# A nanobody against ATP synthase subunit delta

The binder covers a surface of Erysipelothrix ATP synthase subunit delta where a glutamate-rich helix lies near a second helix and a strand. Binding effects, like the structures behind them, are computed here rather than measured.

Target: MLMIISTKVYAEALYQVGVETRKPLEFYEALQTFQEFLNDEEFNRIMVATFLDQNALTPVWNELGKIFPQEVVKFLGMIQDAKLMSDFSRVLREYRDFLEEGKHLNVVEVTSPKVLTEDEKGQLMHNLKTRYEGVFEVAYHVDDSLINGLVVRVNHDIYDTSIKSKLDRILNQGGLENE

Starting nanobody: QVQLQESGGGLVQAGGSLRLSCAASERTLSDYAMGWFRQGPGKEREFAAAISRAGISTYYADSVKGRFTISRDNDKNTVYLQMNSLKPDDTAVYYCAAAFSVPIRALRKREAYDYWGQGTQVTVSS

Co-folded model of the target and the binder:
């Protein structure tokens, strides 16, 4: 039995239910919240433990059901029963991958030589919204080794307008690049 | 592109309560995580509370935890900050902010937010 197949199969199943019920991003939010709960050391021990009676977790599922969709609570129970809770960060990553493939979510990383102004951020996001469908998760990074320009990663696409990148391309190609 | 308008500020005695509202006209706030920040006299703008797009996750600064409650009503396109047990130290201009959704821990940071309101004054007298 391959464990890699098990986590991805679970993530895909939840994604399909999310699409069918028109709630794939709500499910994602619940999974992200559960991952934050798992960052608490004591809660993690309880959820990862393989020796607990399954009925011992009923109060946990009941409390989660007050804030999570029922489909996600059922899913978390299935992950626990399958002994995959120690791999939950992989399950979350795999679910996010399905969101990206389905164009529900765009993961954006912006690297700039200095902190971007609010106007610069607004213009960047406006441009991205004209090119991409779905919602955005955006992280901003500063890398002062950039001479000028931005490096923007959207999902698997890279838009690199830095002078450093242009110089690197010239040196690697042995010639000048027209821009 | 998102225009945010705070309301509900004013003067209140210590121990009292206020409810702040943040609304956007003609834009759907349900696409955004939302936060409240505050700037007291002579201080930098600091994080107070945040709520995720669907409202499943909330975060609070330690200084307001247990006293403030952030909530949202996506049908009314509005985010709320219920402030109870107010202290003079809570005196500040309170700002509503919207983000395209970032990693959940980043919502505490000012840099995660793309749009800001104009602010509403809250004054807590002793």
């Amino acid at each position: 039995m391959l464990m890699i197949i098990s986590t991805k199969v679970y993530a895909e199943a939840l994604y399909q239910v999310g699409v069918e019920t028109r709630k794939p991003l709500e499910f994602y939010e619940a999974l992200q919240t559960f991952q934050e709960f798992l960052n608490d050391e004591e809660f993690n021990r309880i959820m990862v433990a393989t020796f607990l009676d399954q009925n011992a977790l009923t109060p946990v599922w009941n409390e989660l059901g007050k804030i999570f969709p029922q489909e996600v609570v059922k899913f978390l129970g299935m992950i626990q029963d399958a002994k995959l809770m120690s791999d939950f960060s992989r399950v979350l990553r795999e679910y996010r991958d399905f969101l990206e493939e389905g164009k529900h979510l765009n993961v954006v990383e912006v690297t700039s030589p200095k902190v971007l102004t609010e106007d610069e951020k607004g213009q960047l996001m406006h441009n991205l919204k004209t090119r991409y469908e779905g919602v955005f998760e955006v992280a901003y990074h500063v890398d002062d080794s950039l001479i000028n320009g931005l490096v923007v990663r959207v999902n698997h696409d890279i838009y690199d307008t830095s002078i450093k990148s242009k110089l690197d391309r010239i040196l690697n190609q042995g010639g000048l690049e027209n821009e | 592109q998102v225009q945010l308008q705070e309301s509900g500020g004013g003067l209140v005695q210590a121990g009292g309560s206020l409810r702040l509202s943040c609304a956007a006209s003609e834009r759907t706030l349900s696409d955004y995580a939302m936060g409240w920040f505050r700037q007291g006299p002579g201080k930098e703008r600091e994080f107070a509370a945040a709520i995720s797009r669907a409202g499943i996750s909330t975060y609070y600064a330690d200084s307001v935890k247990g006293r403030f409650t952030i909530s949202r009503d996506n049908d009314k396109n509005t985010v709320y900050l219920q402030m109870n047990s107010l202290k003079p130290d809570d005196t500040a201009v309170y700002y509503c902010a919207a983000a395209f959704s970032v990693p959940i821990r980043a919502l505490r940071k000012r840099e995660a937010y793309d749009y800001w309101g104009q602010g509403t004054q809250v004054t807590v007298s002793s």

Numbering is sequential along each chain. The binder's CDR2 loop faces the acidic helix, around target E29, while CDR3 reaches target M125 and the strand around F136. Every edit is to the binder, and each mutant is compared with the current lead, initially the starting nanobody.

## The CDR2 and CDR3 contact surface

S57 in CDR2 hydrogen-bonds to target T33. Does S57A give the target a stronger partner?

Prediction: Yes, a stronger one, and it becomes the current lead. Alanine only grazes T33, but binder I56 gains target P69, and I104 gains E29 and Q32. Losing the hydroxyl may let the loops settle differently.

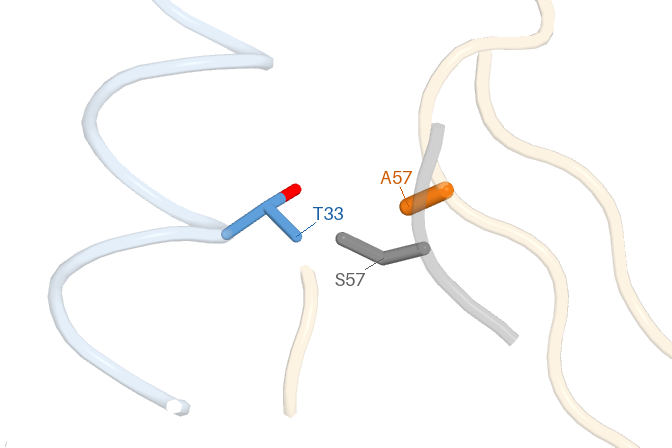
S57A beside target T33, with the old side chain gray, the new one orange and target residues blue. Only one of the repeated predictions is pictured each time, with dashes for its possible hydrogen bonds; a bond that most other predictions lack is treated as absent in the text.

F100 in CDR3 rests against target M125, K129 and F136. Does F100W strengthen the binder's hold?

Prediction: No, binding stays roughly where it is. Tryptophan meets the same residues, so the larger ring apparently adds little.

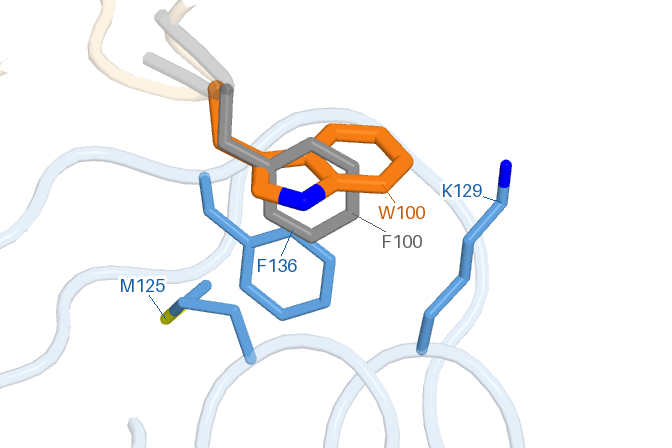
F100W with target M125, K129 and F136.

I56 in CDR2 lies against target E26, E29, A30, F68 and P69. Should I56P be prioritized?

Prediction: No, binding falls sharply. The mutant cannot be placed reliably on the target. Proline restricts the backbone and lacks an amide hydrogen, which probably disrupts this turn.

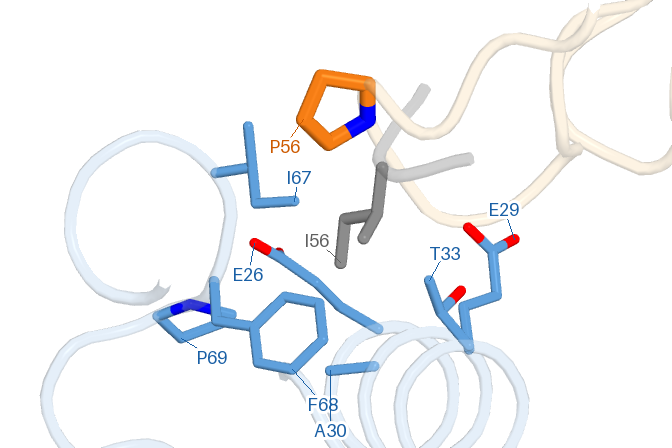
I56P laid onto the earlier design's pose, near target E29, A30 and F68.

R53 in CDR2 makes a backbone hydrogen bond to target E29. Does R53W make a stronger partner?

Prediction: No, a far weaker one, with no dependable binding geometry. Tryptophan could make the same backbone bond, so the loss may involve arginine's positive charge near the acidic helix.

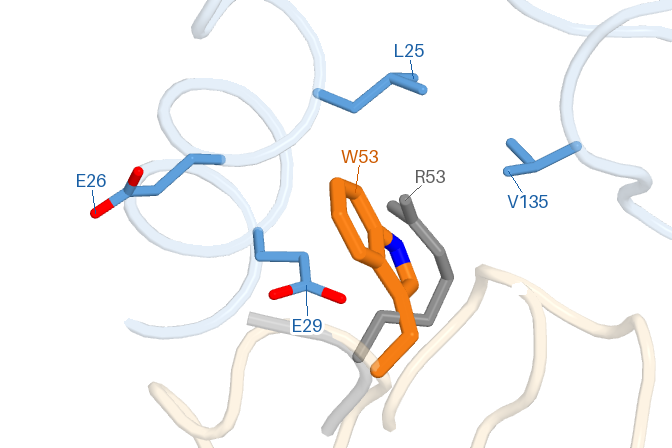
R53W near target L25, E26, E29 and V135.

R110 in CDR3 only brushes target E118. Does R110L tighten the hold?

Prediction: No, binding is about the same. Leucine brushes E118 too, suggesting a peripheral position.

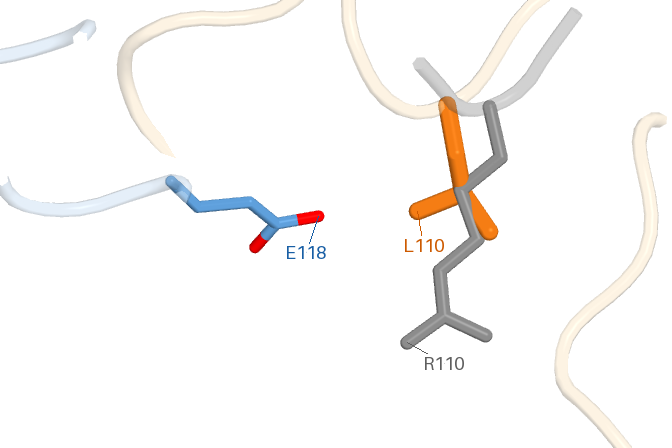
R110L beside target E118.

Is R53L, at the CDR2 arginine whose backbone bonds to target E29, worth prioritizing?

Prediction: No, binding drops steeply and the placement is uncertain. Leucine is smaller than tryptophan, so excess bulk is unlikely to be the whole explanation.

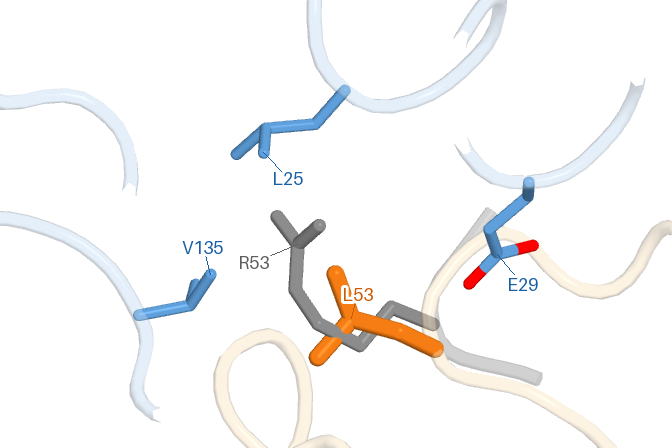
R53L near target L25, E29 and V135.

S101 in CDR3 touches target F136 and hydrogen-bonds to its backbone, while pairing backbone to backbone with V138. Does S101L offer a stronger partner?

Prediction: No, a much weaker one, without a credible docked structure. Leucine lacks the hydroxyl and probably crowds the close approach to the strand.

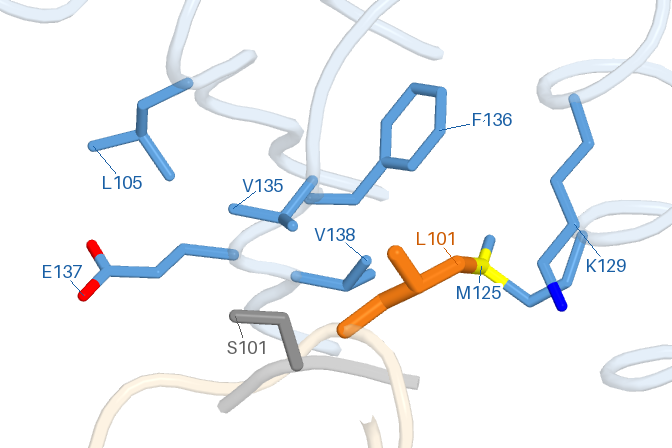
S101L near target F136, E137 and V138.

I104 in CDR3 leans on target E29 and Q32. Does I104Y strengthen the hold?

Prediction: No, binding hardly changes. Tyrosine lies against E36 instead, and as other contacts come and go, the gains seem to offset the losses.

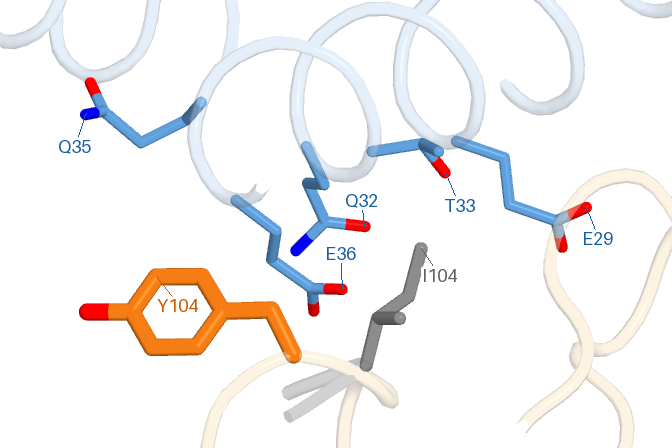
I104Y with target E29, Q32 and E36.

Should R53I, again at the residue backbone-bonded to target E29, be a priority?

Prediction: No, binding falls greatly, with no trustworthy placement. Aromatic and aliphatic replacements fare alike, suggesting that arginine's charge or long polar reach matters, though its contacts do not show how.

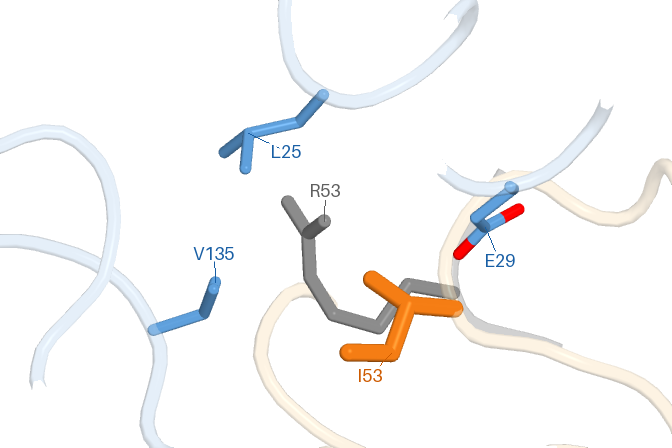
R53I near target L25, E29 and V135.

## CDR1 and the flanks of CDR2

D31 in CDR1 has no steady target contact. Does D31E make a stronger partner?

Prediction: No, an equivalent one. The longer acid just reaches target K129, probably too loosely to matter.

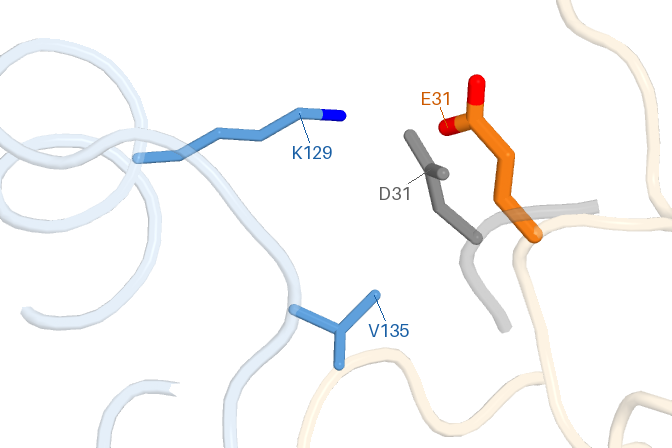
D31E near target K129 and V135.

A54 in CDR2 touches target E26 and hydrogen-bonds to E29 through its backbone. Does A54F strengthen the hold?

Prediction: Yes, greatly, and this mutant becomes the current lead. Phenylalanine covers L25, E26 and E29, keeping the backbone bond, while binder G55 and I56 add their own backbone bonds to E29. The ring likely buries nonpolar surface and seats the turn around that glutamate.

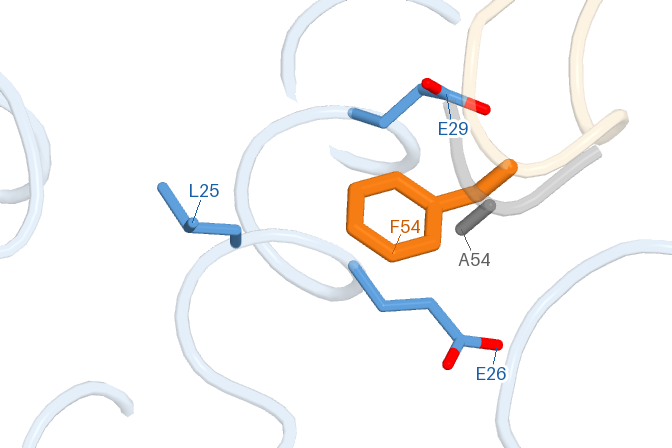
A54F with target L25, E26 and E29.

Y59 in CDR2 makes only glancing contact with target E36. Should Y59R be prioritized?

Prediction: No, binding falls. Arginine forms a salt bridge with E36, but binder I104 loses contact with Q32, T33 and E36. An exposed ion pair may not repay that lost packing.

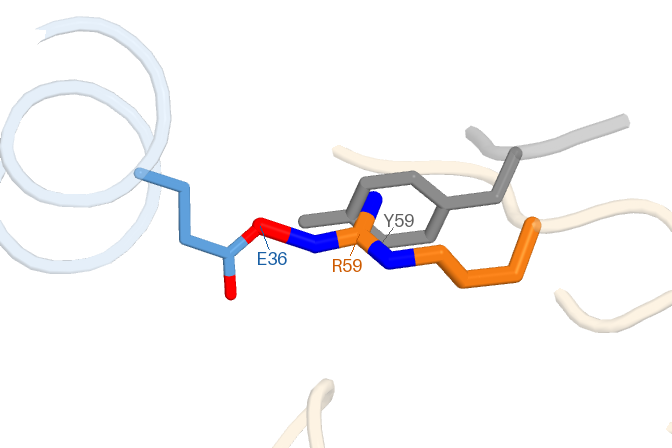
Y59R beside target E36.

F54 in CDR2 covers target L25, E26 and E29. Does F54S give the target a stronger partner?

Prediction: No, a far weaker one. Serine adds a hydrogen bond to E29, but the L25 contact disappears, as do the backbone bonds from binder G55 and I56. A small polar group apparently cannot replace the ring's coverage.

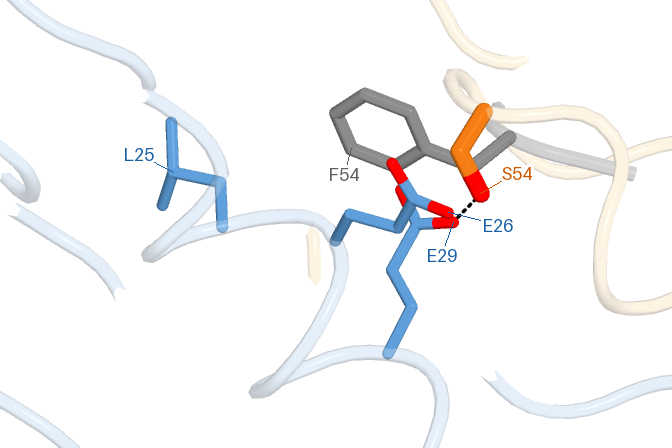
F54S with target L25, E26 and E29.

## CDR3 and the acidic helix

A106 in CDR3 makes no lasting contact with the target. Does A106G strengthen the hold?

Prediction: Yes, binding strengthens, and the edit joins the current lead. Glycine has no steady contact either, but binder S101 gains a hydrogen bond to the target's V138 backbone, and Y59 settles against E36. The effect is presumably indirect, perhaps through added backbone freedom.

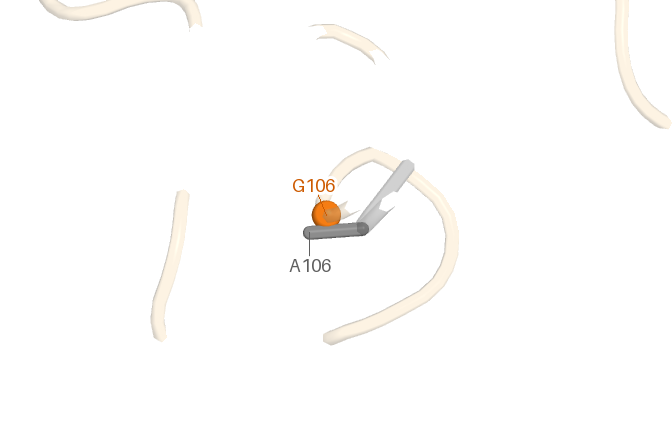
A106G, with no target residue close enough to be drawn.

P103 in CDR3 sits against target E137. Does P103D deserve priority?

Prediction: Yes, binding rises, making this the current lead. Aspartate stays against E137 despite their like charges. Binder F100 gains L128 and V138, and A57 gains T33, while Y59 and I104 lose contacts with E36. Removing proline's constraint may matter more than the charge introduced.

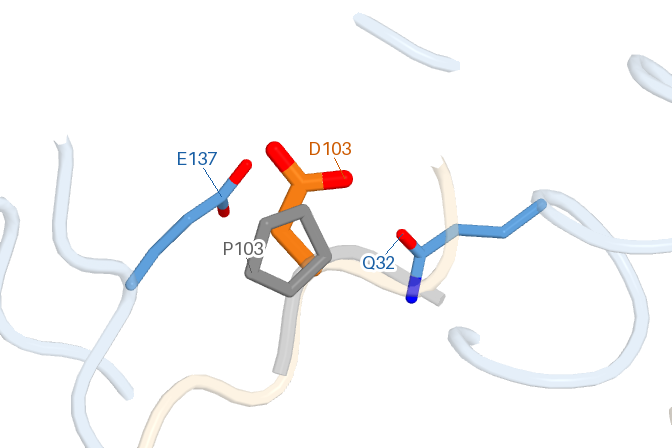
P103D near target Q32 and E137.

D103 now places a negative charge beside target E137. Does D103R make a stronger partner?

Prediction: No, an equivalent one. Arginine forms a salt bridge with E137, but binder E111, D114 and W116 lose contacts with K121, Y140 and E118, respectively. Opposite charges fare alike, consistent with the gain coming from proline's removal.

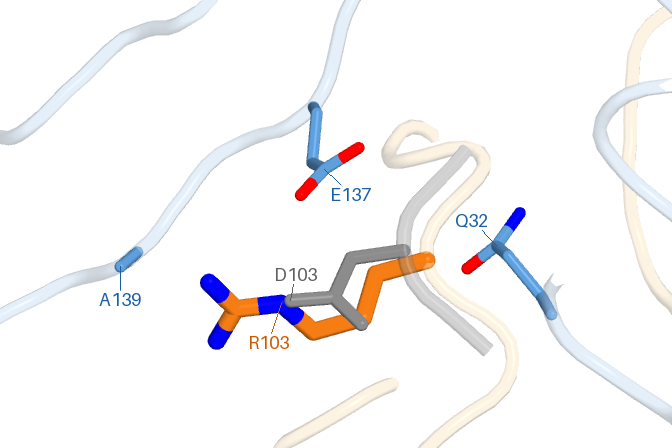
D103R near target Q32, E137 and A139.

I56 in CDR2 now touches target E29, A30, T33 and F68, and its backbone bonds to E29. Does I56S tighten the hold?

Prediction: No, binding stays about level. Serine gives up A30 and T33 but keeps the backbone bond and adds another hydrogen bond to E29. Considered alongside proline, this suggests that the backbone matters more here than a hydrophobic side chain.

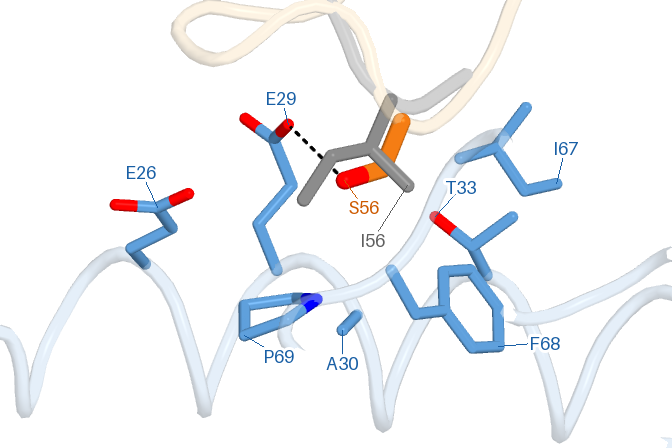
I56S near target E29, A30, T33 and F68.

I104 in CDR3 now rests on target Q32 and T33, with a backbone hydrogen bond to Q32. Should I104R be prioritized?

Prediction: No, binding falls. Arginine bridges to E36 and hydrogen-bonds to T33 and the E29 backbone. However, the backbone bonds from binder positions 102 and 104 to Q32 vanish, and F100 loses L128 and V138. Accommodating the charged group may pull CDR3 out of place.

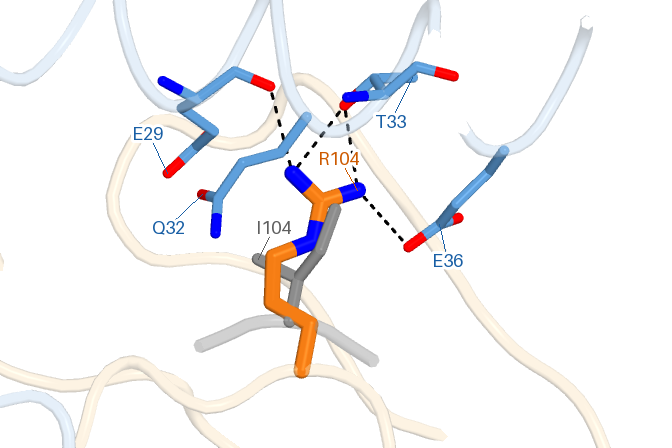
I104R with target E29, Q32, T33 and E36.

## What the target wants

The best design is A54F/S57A/P103D/A106G, predicted to bind far better than the start, with a confidently modelled interface.

Final nanobody: QVQLQESGGGLVQAGGSLRLSCAASERTLSDYAMGWFRQGPGKEREFAAAISRFGIATYYADSVKGRFTISRDNDKNTVYLQMNSLKPDDTAVYYCAAAFSVDIRGLRKREAYDYWGQGTQVTVSS

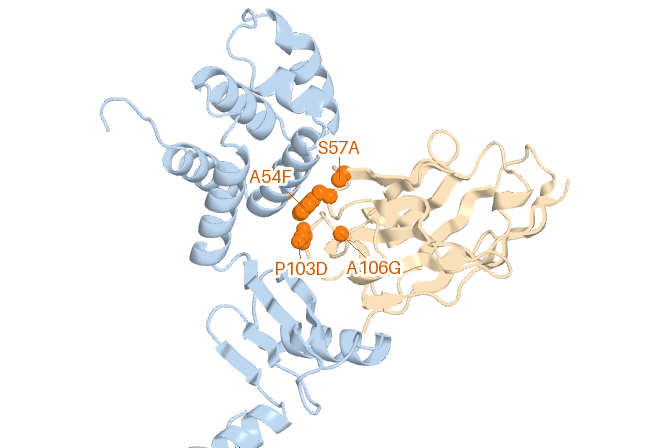
The final complex, target pale blue and binder pale orange, with side chains that differ from the start as orange spheres.

In CDR2, the predictions favor a turn that surrounds target E29 with backbone hydrogen bonds. They favor arginine at binder position 53, an aromatic ring at 54 reaching target L25, and alanine over serine at 57. Position 56 accepts isoleucine or serine.

In CDR3, they favor an aromatic residue at 100 against target M125, K129 and F136, and a small serine at 101, with V102 pairing along the target strand. Position 103 takes either charge in place of proline, 104 suits an uncharged isoleucine or tyrosine, and 106 prefers glycine to alanine.

The predictions argue against hydrophobic replacements at 53, serine at 54, proline at 56 and leucine at 101. Although the target surface is acidic, they also disfavor arginine at 59 or 104, where a new salt bridge to E36 comes with lost contacts elsewhere.